Substitutions in a minibinder against an archaeal CaMKII association-domain protein

The target, from an archaeal protein containing a calcium/calmodulin-dependent protein kinase II association domain: MLETWVEKIKTNDPKQVASLYHADGLLLGTFSDIERKGYDLILEYFENLLKAKVDVEIVTQHKHETESLIANSGLYNFIVDGKTVNARFSFVFIKTDGDWKILSHHSSVLPESH

The starting minibinder, 94 residues long: GLSEKEREKFKKELRFLGSMGMFYFEKEELAKVRKFLRGVDRGEKVDYKSFIKLIKSIRDSLEEDVKKDGNPESSLNHVYRSSKTVIELAKKAQ

Here is the predicted structure of the unmutated complex.
Amino acid sequence: MLETWVEKIKTNDPKQVASLYHADGLLLGTFSDIERKGYDLILEYFENLLKAKVDVEIVTQHKHETESLIANSGLYNFIVDGKTVNARFSFVFIKTDGDWKILSHHSSVLPESH
Amino acid sequence: GLSEKEREKFKKELRFLGSMGMFYFEKEELAKVRKFLRGVDRGEKVDYKSFIKLIKSIRDSLEEDVKKDGNPESSLNHVYRSSKTVIELAKKAQ
């Protein structure tokens, strides 16, 4: 699921990324200071971000999985029009009607030491 | 004042600038844009004159980079055009 999210980001198509989120999903995104609950606000977030060319590099991940839920947290880097943003993530995926959807996604900038 | 459609567009453009300003605005400029948006969202009284002055300054600071970029579909160009739209709508809302 995390790898699928990374693949969809690289397509630069906001609808492909937003479709991965559960209808009641909550995104607390690195590049937005508002909560993005539900499809419309999540789509808008990616419509804004993907005006730039964006790649994502997974640095670490720590996954816990049941039959119906995946929690995956770690570090990734965004590369936005060639500028690197070091970030932290937590995803919660739930299985809905046989398909995994993102129920919760928190992403924030990695704090600097100075 | 703004029509209902113009008000929704104004808020949408402000959310865009509040997001993409991370790459193009000074930290203090971004904080002021985000504070203005929060005030609008909460129904608080906001200072349109100061905001228009701020966005005009941001727009002007981007102009040389926009010329060098030359790509009308780049995120930089989208930010530049959004800043102009926001100025127009803010003046009308004032």

The site on the target combines nonpolar residues (Phe31, Ile34, Leu49, Ala52, Val80, Val85, Val109) with acidic ones (Asp33, Glu44, Asp81), basic ones (Arg36, Lys51, Lys83) and polar ones (Ser32, Tyr45, Asn48). The binder meets it with helices 1, 2 and 4. All structures and binding outcomes here are in silico predictions, not measurements.

Each design is made from, and compared with, the parent sequence, meaning the best so far. Residues below belong to the binder unless marked as the target's.

1. Is the Met22→Ile/Ser74→Glu/Ser75→Asn version a better binder than the starting sequence? Prediction: No, it is a far poorer one. In helix 4, Ser75 touches target Lys51 and Ala52 and hydrogen-bonds to target Asp81, whereas Asn75 keeps only the alanine contact. Phe23 also loses its backbone hydrogen bond to target Lys83. Positions 22 and 74 keep their partners, so position 75 is the likeliest cause, though it is not isolated.

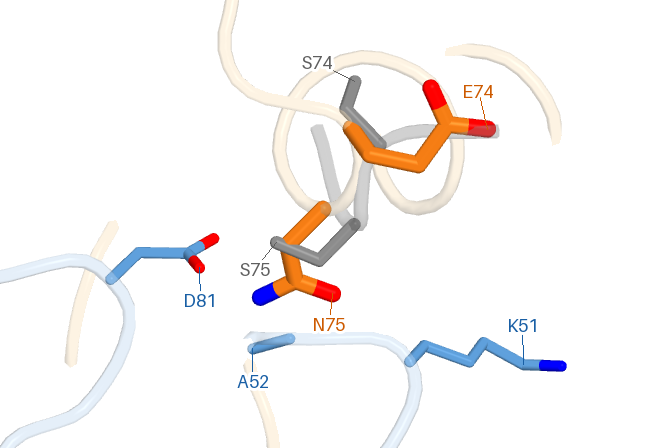
Ser75→Asn/Ser74→Glu near target Lys51, Ala52 and Asp81, with old side chains in gray, new ones in orange and target residues in blue. Dashes in these pictures mark polar contacts in a single prediction; the description keeps to bonds found in a majority of the models.

2. Would Ser75→Glu hurt how the binder sticks to the target? Prediction: Yes, it is expected to hurt badly. The hydrogen bond to target Asp81 gives way to two negative charges close together, and the Phe23 backbone bond is lost again. Repulsion and added bulk probably both contribute.

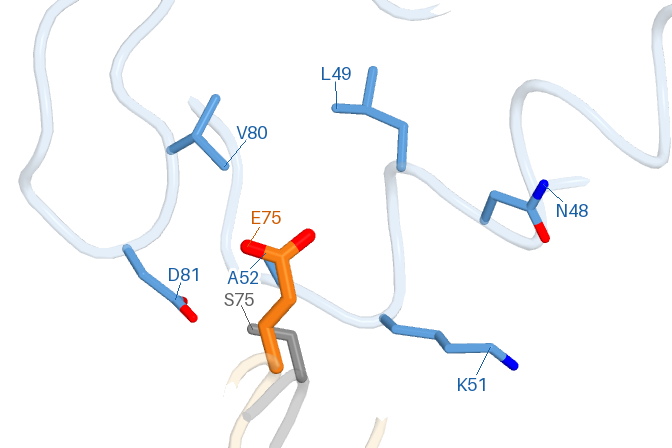
Ser75→Glu near target Lys51, Ala52, Val80 and Asp81.

3. Up, down or flat: binding after Met22→Tyr? Prediction: Up. Met22, in helix 1, rests only on target Phe31, while tyrosine also reaches target Val85 and Val109. The broad ring probably covers more of this nonpolar patch. This design becomes the parent sequence.

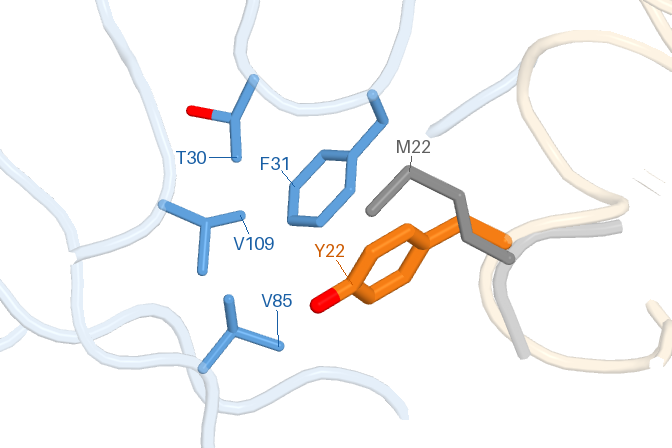
Met22→Tyr near target Thr30, Phe31, Val85 and Val109.

4. Does Phe23→Met/Arg34→Asn/His78→Gln make a better binder than the parent sequence? Prediction: No, a much poorer one. Met23 still meets target Phe31 and Val80 but lacks the backbone bond to target Lys83. Asn34, in helix 2, stays against target Asp33, and Gln78, in helix 4, trades packing against target Lys51 for a hydrogen bond to its backbone. Losing the ring at position 23 may matter, but the three effects cannot be separated.

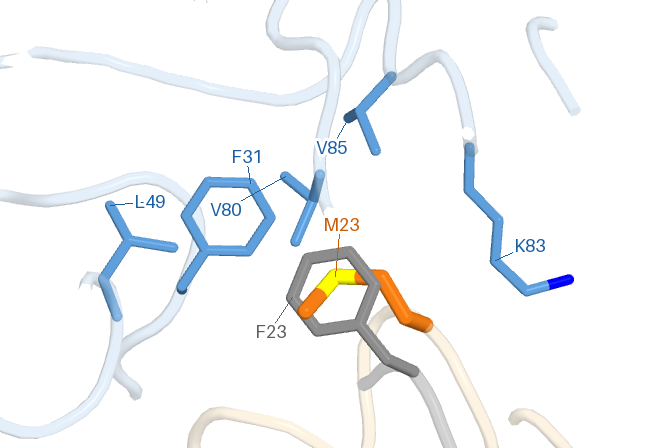
Phe23→Met near target Phe31, Val80 and Lys83.

5. Would Phe23→Leu alone weaken binding? Prediction: Yes, greatly. Leucine touches target Val80 and Lys83, but loses both the contact with target Phe31 and the backbone hydrogen bond. Being nonpolar is apparently not enough here, and phenylalanine's reach and flat shape seem to count.

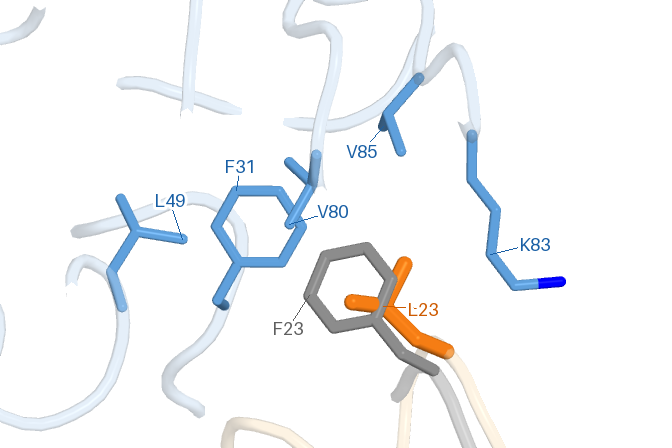
Phe23→Leu near target Phe31, Val80, Lys83 and Val85.

6. Does binding rise, fall or hold after Lys12→His/Phe16→Leu/His78→Trp? Prediction: It falls. His12 gains a hydrogen bond to target Glu44, which Lys12 only grazes. Leu16 still lies against target Asn48 and Lys51, and Trp78 against the same lysine. The contacts do not explain the decline.

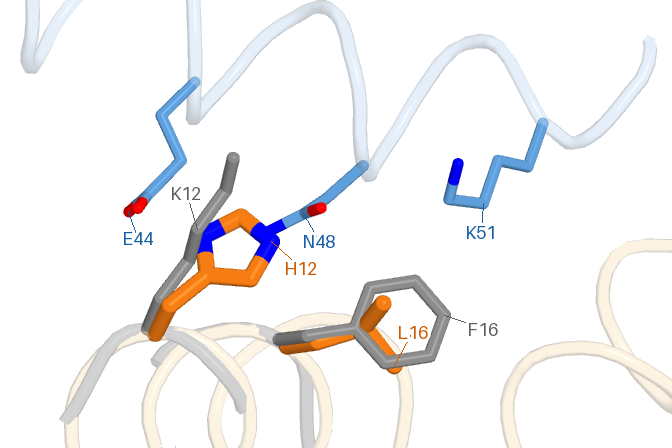
Phe16→Leu/Lys12→His near target Glu44, Asn48 and Lys51.

7. Is the Lys11→Leu/Tyr22→Met/Phe23→Leu version better than the parent sequence? Prediction: No, it is a poorer binder. Position 11 has no lasting contact with the target in either form. Met22 gives up target Val85 and Val109 while adding target Thr30, and Leu23 again misses target Phe31. Reduced aromatic packing is a plausible cause, though it leaves unexplained why the drop is smaller than with Phe23→Leu alone.

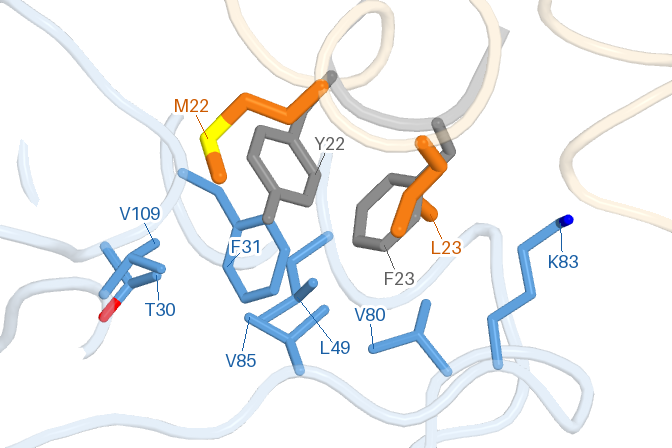
Phe23→Leu/Tyr22→Met near target Phe31, Val80, Val85 and Val109.

8. Would Phe16→Tyr hurt the binder's hold on the target? Prediction: Yes, it should hurt. Either ring lies against target Asn48 and Lys51. Elsewhere, Ser75 loses target Lys51, while Met20 gains target Leu49 and Phe23 gains target Val85. These mixed shifts give no clear reason for the cost of the added hydroxyl.

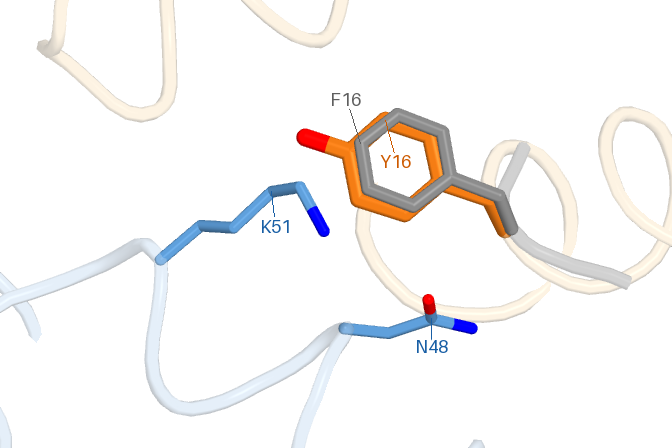
Phe16→Tyr near target Asn48 and Lys51.

9. Up, down or flat: binding after Ser19→Ala/Phe23→Tyr/Arg38→Leu? Prediction: Sharply down. The binder cannot be placed reliably, so its new contacts are unknown. The substitutions remove the hydroxyl of Ser19, which bonds to the backbone of target Phe31, and the charge of Arg38, which pairs with target Asp33. They also add a polar group to a ring with nonpolar neighbors. Any of these could contribute.

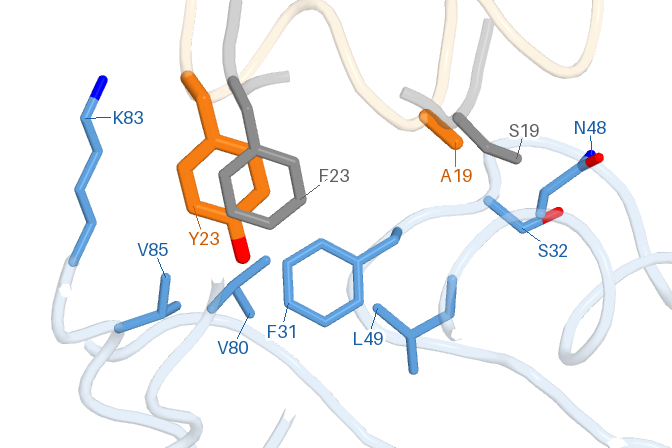
Phe23→Tyr/Ser19→Ala near target Phe31, Ser32, Val80 and Lys83.

10. Would Ser75→Ile impair binding? Prediction: Yes, it is expected to. Isoleucine sits against target Ala52 and Asp81 but cannot supply serine's side-chain hydrogen bond. A branched, nonpolar group probably fits poorly beside that carboxylate.

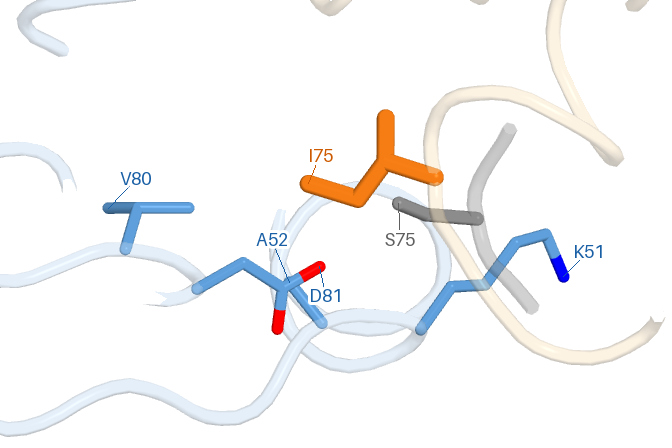
Ser75→Ile near target Lys51, Ala52 and Asp81.

11. Does Phe16→Tyr/Phe23→Ile/His78→Phe improve on the parent sequence? Prediction: No, it binds far less well. Positions 16 and 78 keep their partners, but Ile23, like leucine, loses target Phe31 and the backbone bond to target Lys83. This fits a need for phenylalanine at 23, although Tyr16 is also unfavorable by itself.

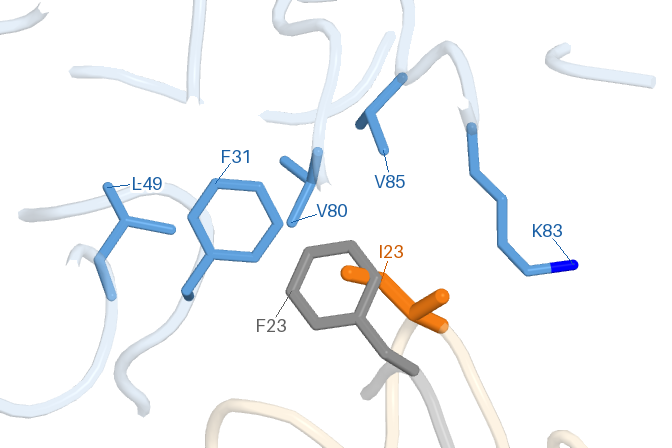
Phe23→Ile near target Phe31, Val80 and Lys83.

12. Would Ser19→Asn/Tyr22→Arg/Phe23→Met loosen the binder's grip? Prediction: Yes, severely. Asn19 touches target Phe31, Ser32 and Asn48 without making serine's hydrogen bond. Arg22 loses target Val85 and Val109, and Met23 loses target Phe31. Removing both rings from the nonpolar patch probably accounts for much of the damage.

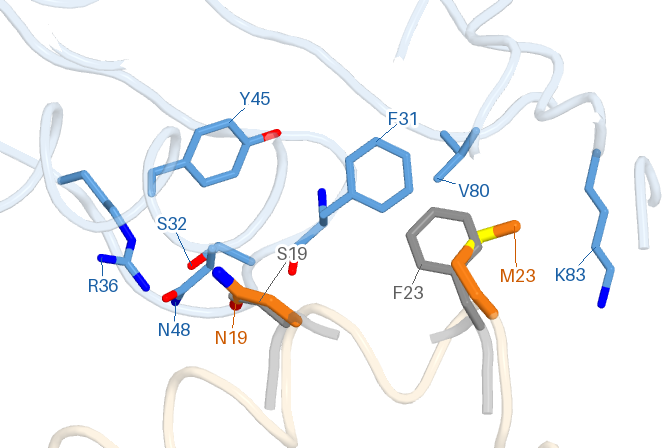
Phe23→Met/Ser19→Asn near target Phe31, Ser32, Asn48 and Val80.

13. Does binding rise, fall or hold after Arg15→Ala/Phe16→Tyr/Ser75→Ala? Prediction: It rises. Ala15 gives up a salt bridge to target Glu44 and contact with target Ile34, but no longer puts a positive charge near target Arg36. Tyr16 keeps the same partners, and Ala75 bonds to target Asp81 through its backbone. Met20 gains target Leu49, and Phe23 adds packing with target Lys83 and Val85. Since Tyr16 alone is unfavorable, one or both alanines may supply the benefit. All three substitutions pass into the parent sequence.

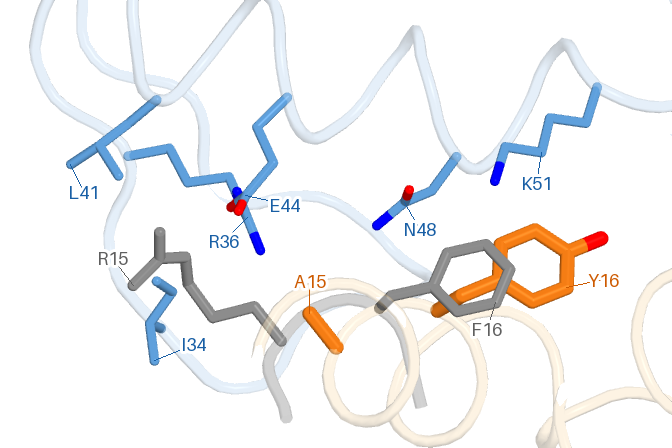
Arg15→Ala/Phe16→Tyr near target Ile34, Arg36, Glu44, Asn48 and Lys51.

14. Is the Tyr16→Phe/Ser19→Asp/Ala75→Ser version a better binder than the parent sequence? Prediction: No, they are about on par. Asp19 exchanges the bond to the backbone of target Phe31 for hydrogen bonds to target Ser32 and Asn48 and a salt bridge to target Arg36. Arg34 now bonds to that backbone and pairs with target Asp33. Phe16 keeps its partners, and Ser75 regains its side-chain bond to target Asp81. These gains may be offset as Tyr22 loses target Val85 and Tyr24 loses target Asp81. The parent sequence stays unchanged.

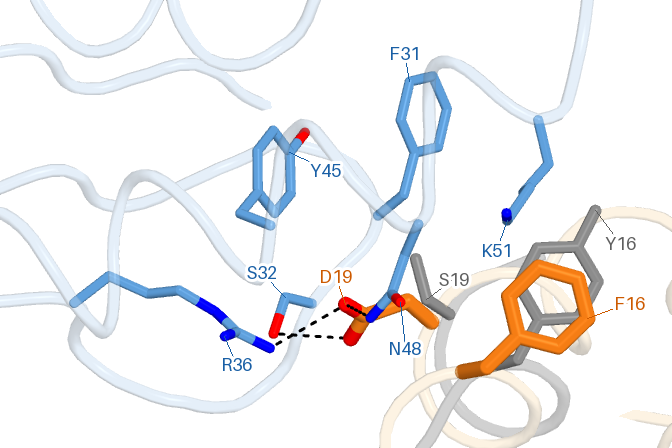
Ser19→Asp/Tyr16→Phe near target Ser32, Arg36, Asn48 and Lys51.

15. Would Ala15→Arg/Tyr16→Phe/Ser19→Asp hurt binding? Prediction: No, it should help. Arg15 recovers target Ile34 and Glu44, Phe16 stays against target Asn48 and Lys51, and Asp19 and Arg34 form the same polar network as in design 14. The aspartate may also ease repulsion between Arg15 and target Arg36. This design differs from design 14 in having both Arg15 and Ala75, so neither earns sole credit. It becomes the parent sequence.

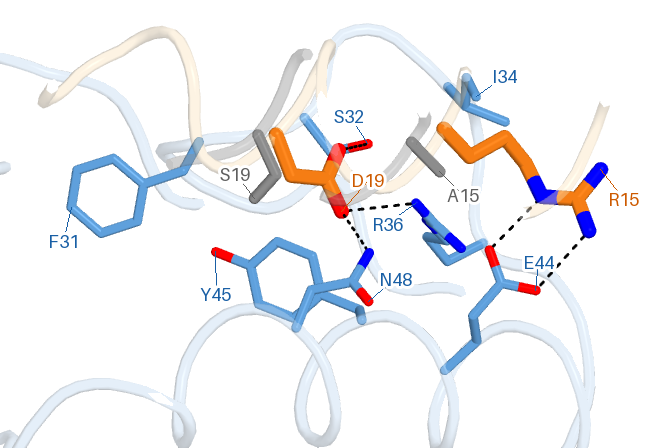
Ser19→Asp/Ala15→Arg near target Ser32, Ile34, Arg36, Glu44 and Asn48.

16. Up, down or flat: binding after Ala75→Asp? Prediction: Far down. Alanine nestles against target Lys51 and Ala52, whereas aspartate loses the lysine and brings its charge close to target Asp81. Met20 also parts from target Asn48. As with glutamate here, repulsion is the likely cause.

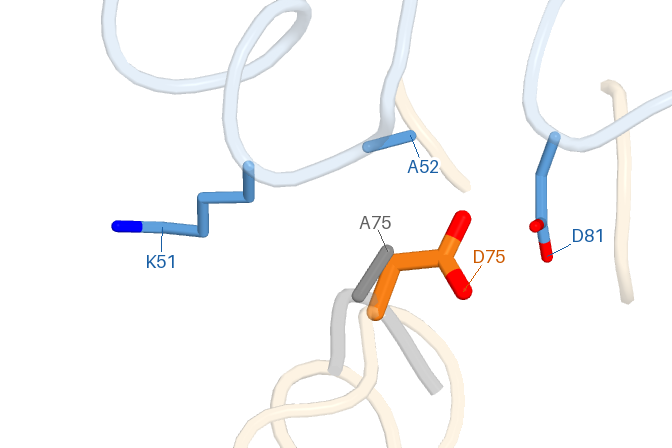
Ala75→Asp near target Lys51, Ala52 and Asp81.

The best sequence overall is design 15: GLSEKEREKFKKELRFLGDMGYFYFEKEELAKVRKFLRGVDRGEKVDYKSFIKLIKSIRDSLEEDVKKDGNPESALNHVYRSSKTVIELAKKAQ

It differs from the start by Ser19→Asp/Met22→Tyr/Ser75→Ala and is predicted to bind far better, with a confidently modelled interface.

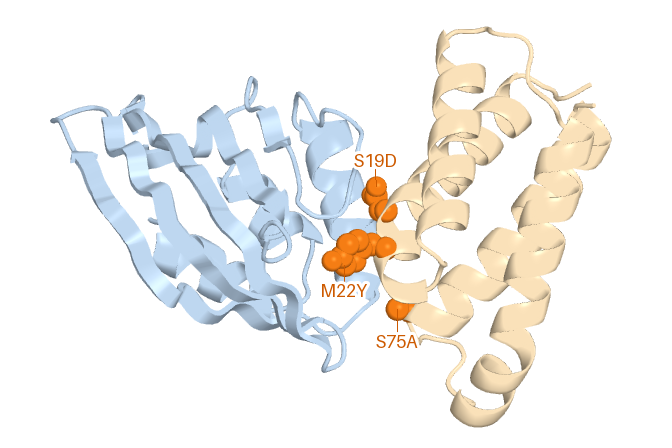
The final complex, with the target in pale blue, the binder in pale orange and side chains that differ from the start as orange spheres.

Against this target, the predictions favor an aromatic pair on helix 1: Tyr22 across target Phe31 and Val109, and Phe23 against target Phe31 and Val80. Phe16 covers target Asn48 and Lys51 and outperforms tyrosine when changed alone. The favored design also pairs Arg15 with target Glu44, Asp19 with target Arg36, and Arg34 and Arg38 with target Asp33, and rests His78 on target Lys51, although none of these positions is varied alone. At position 75, the predictions prefer a small, neutral residue, alanine or serine. They argue against larger side chains there, especially acidic ones beside target Asp81, and against replacing Phe23, since every design that does so fares worse.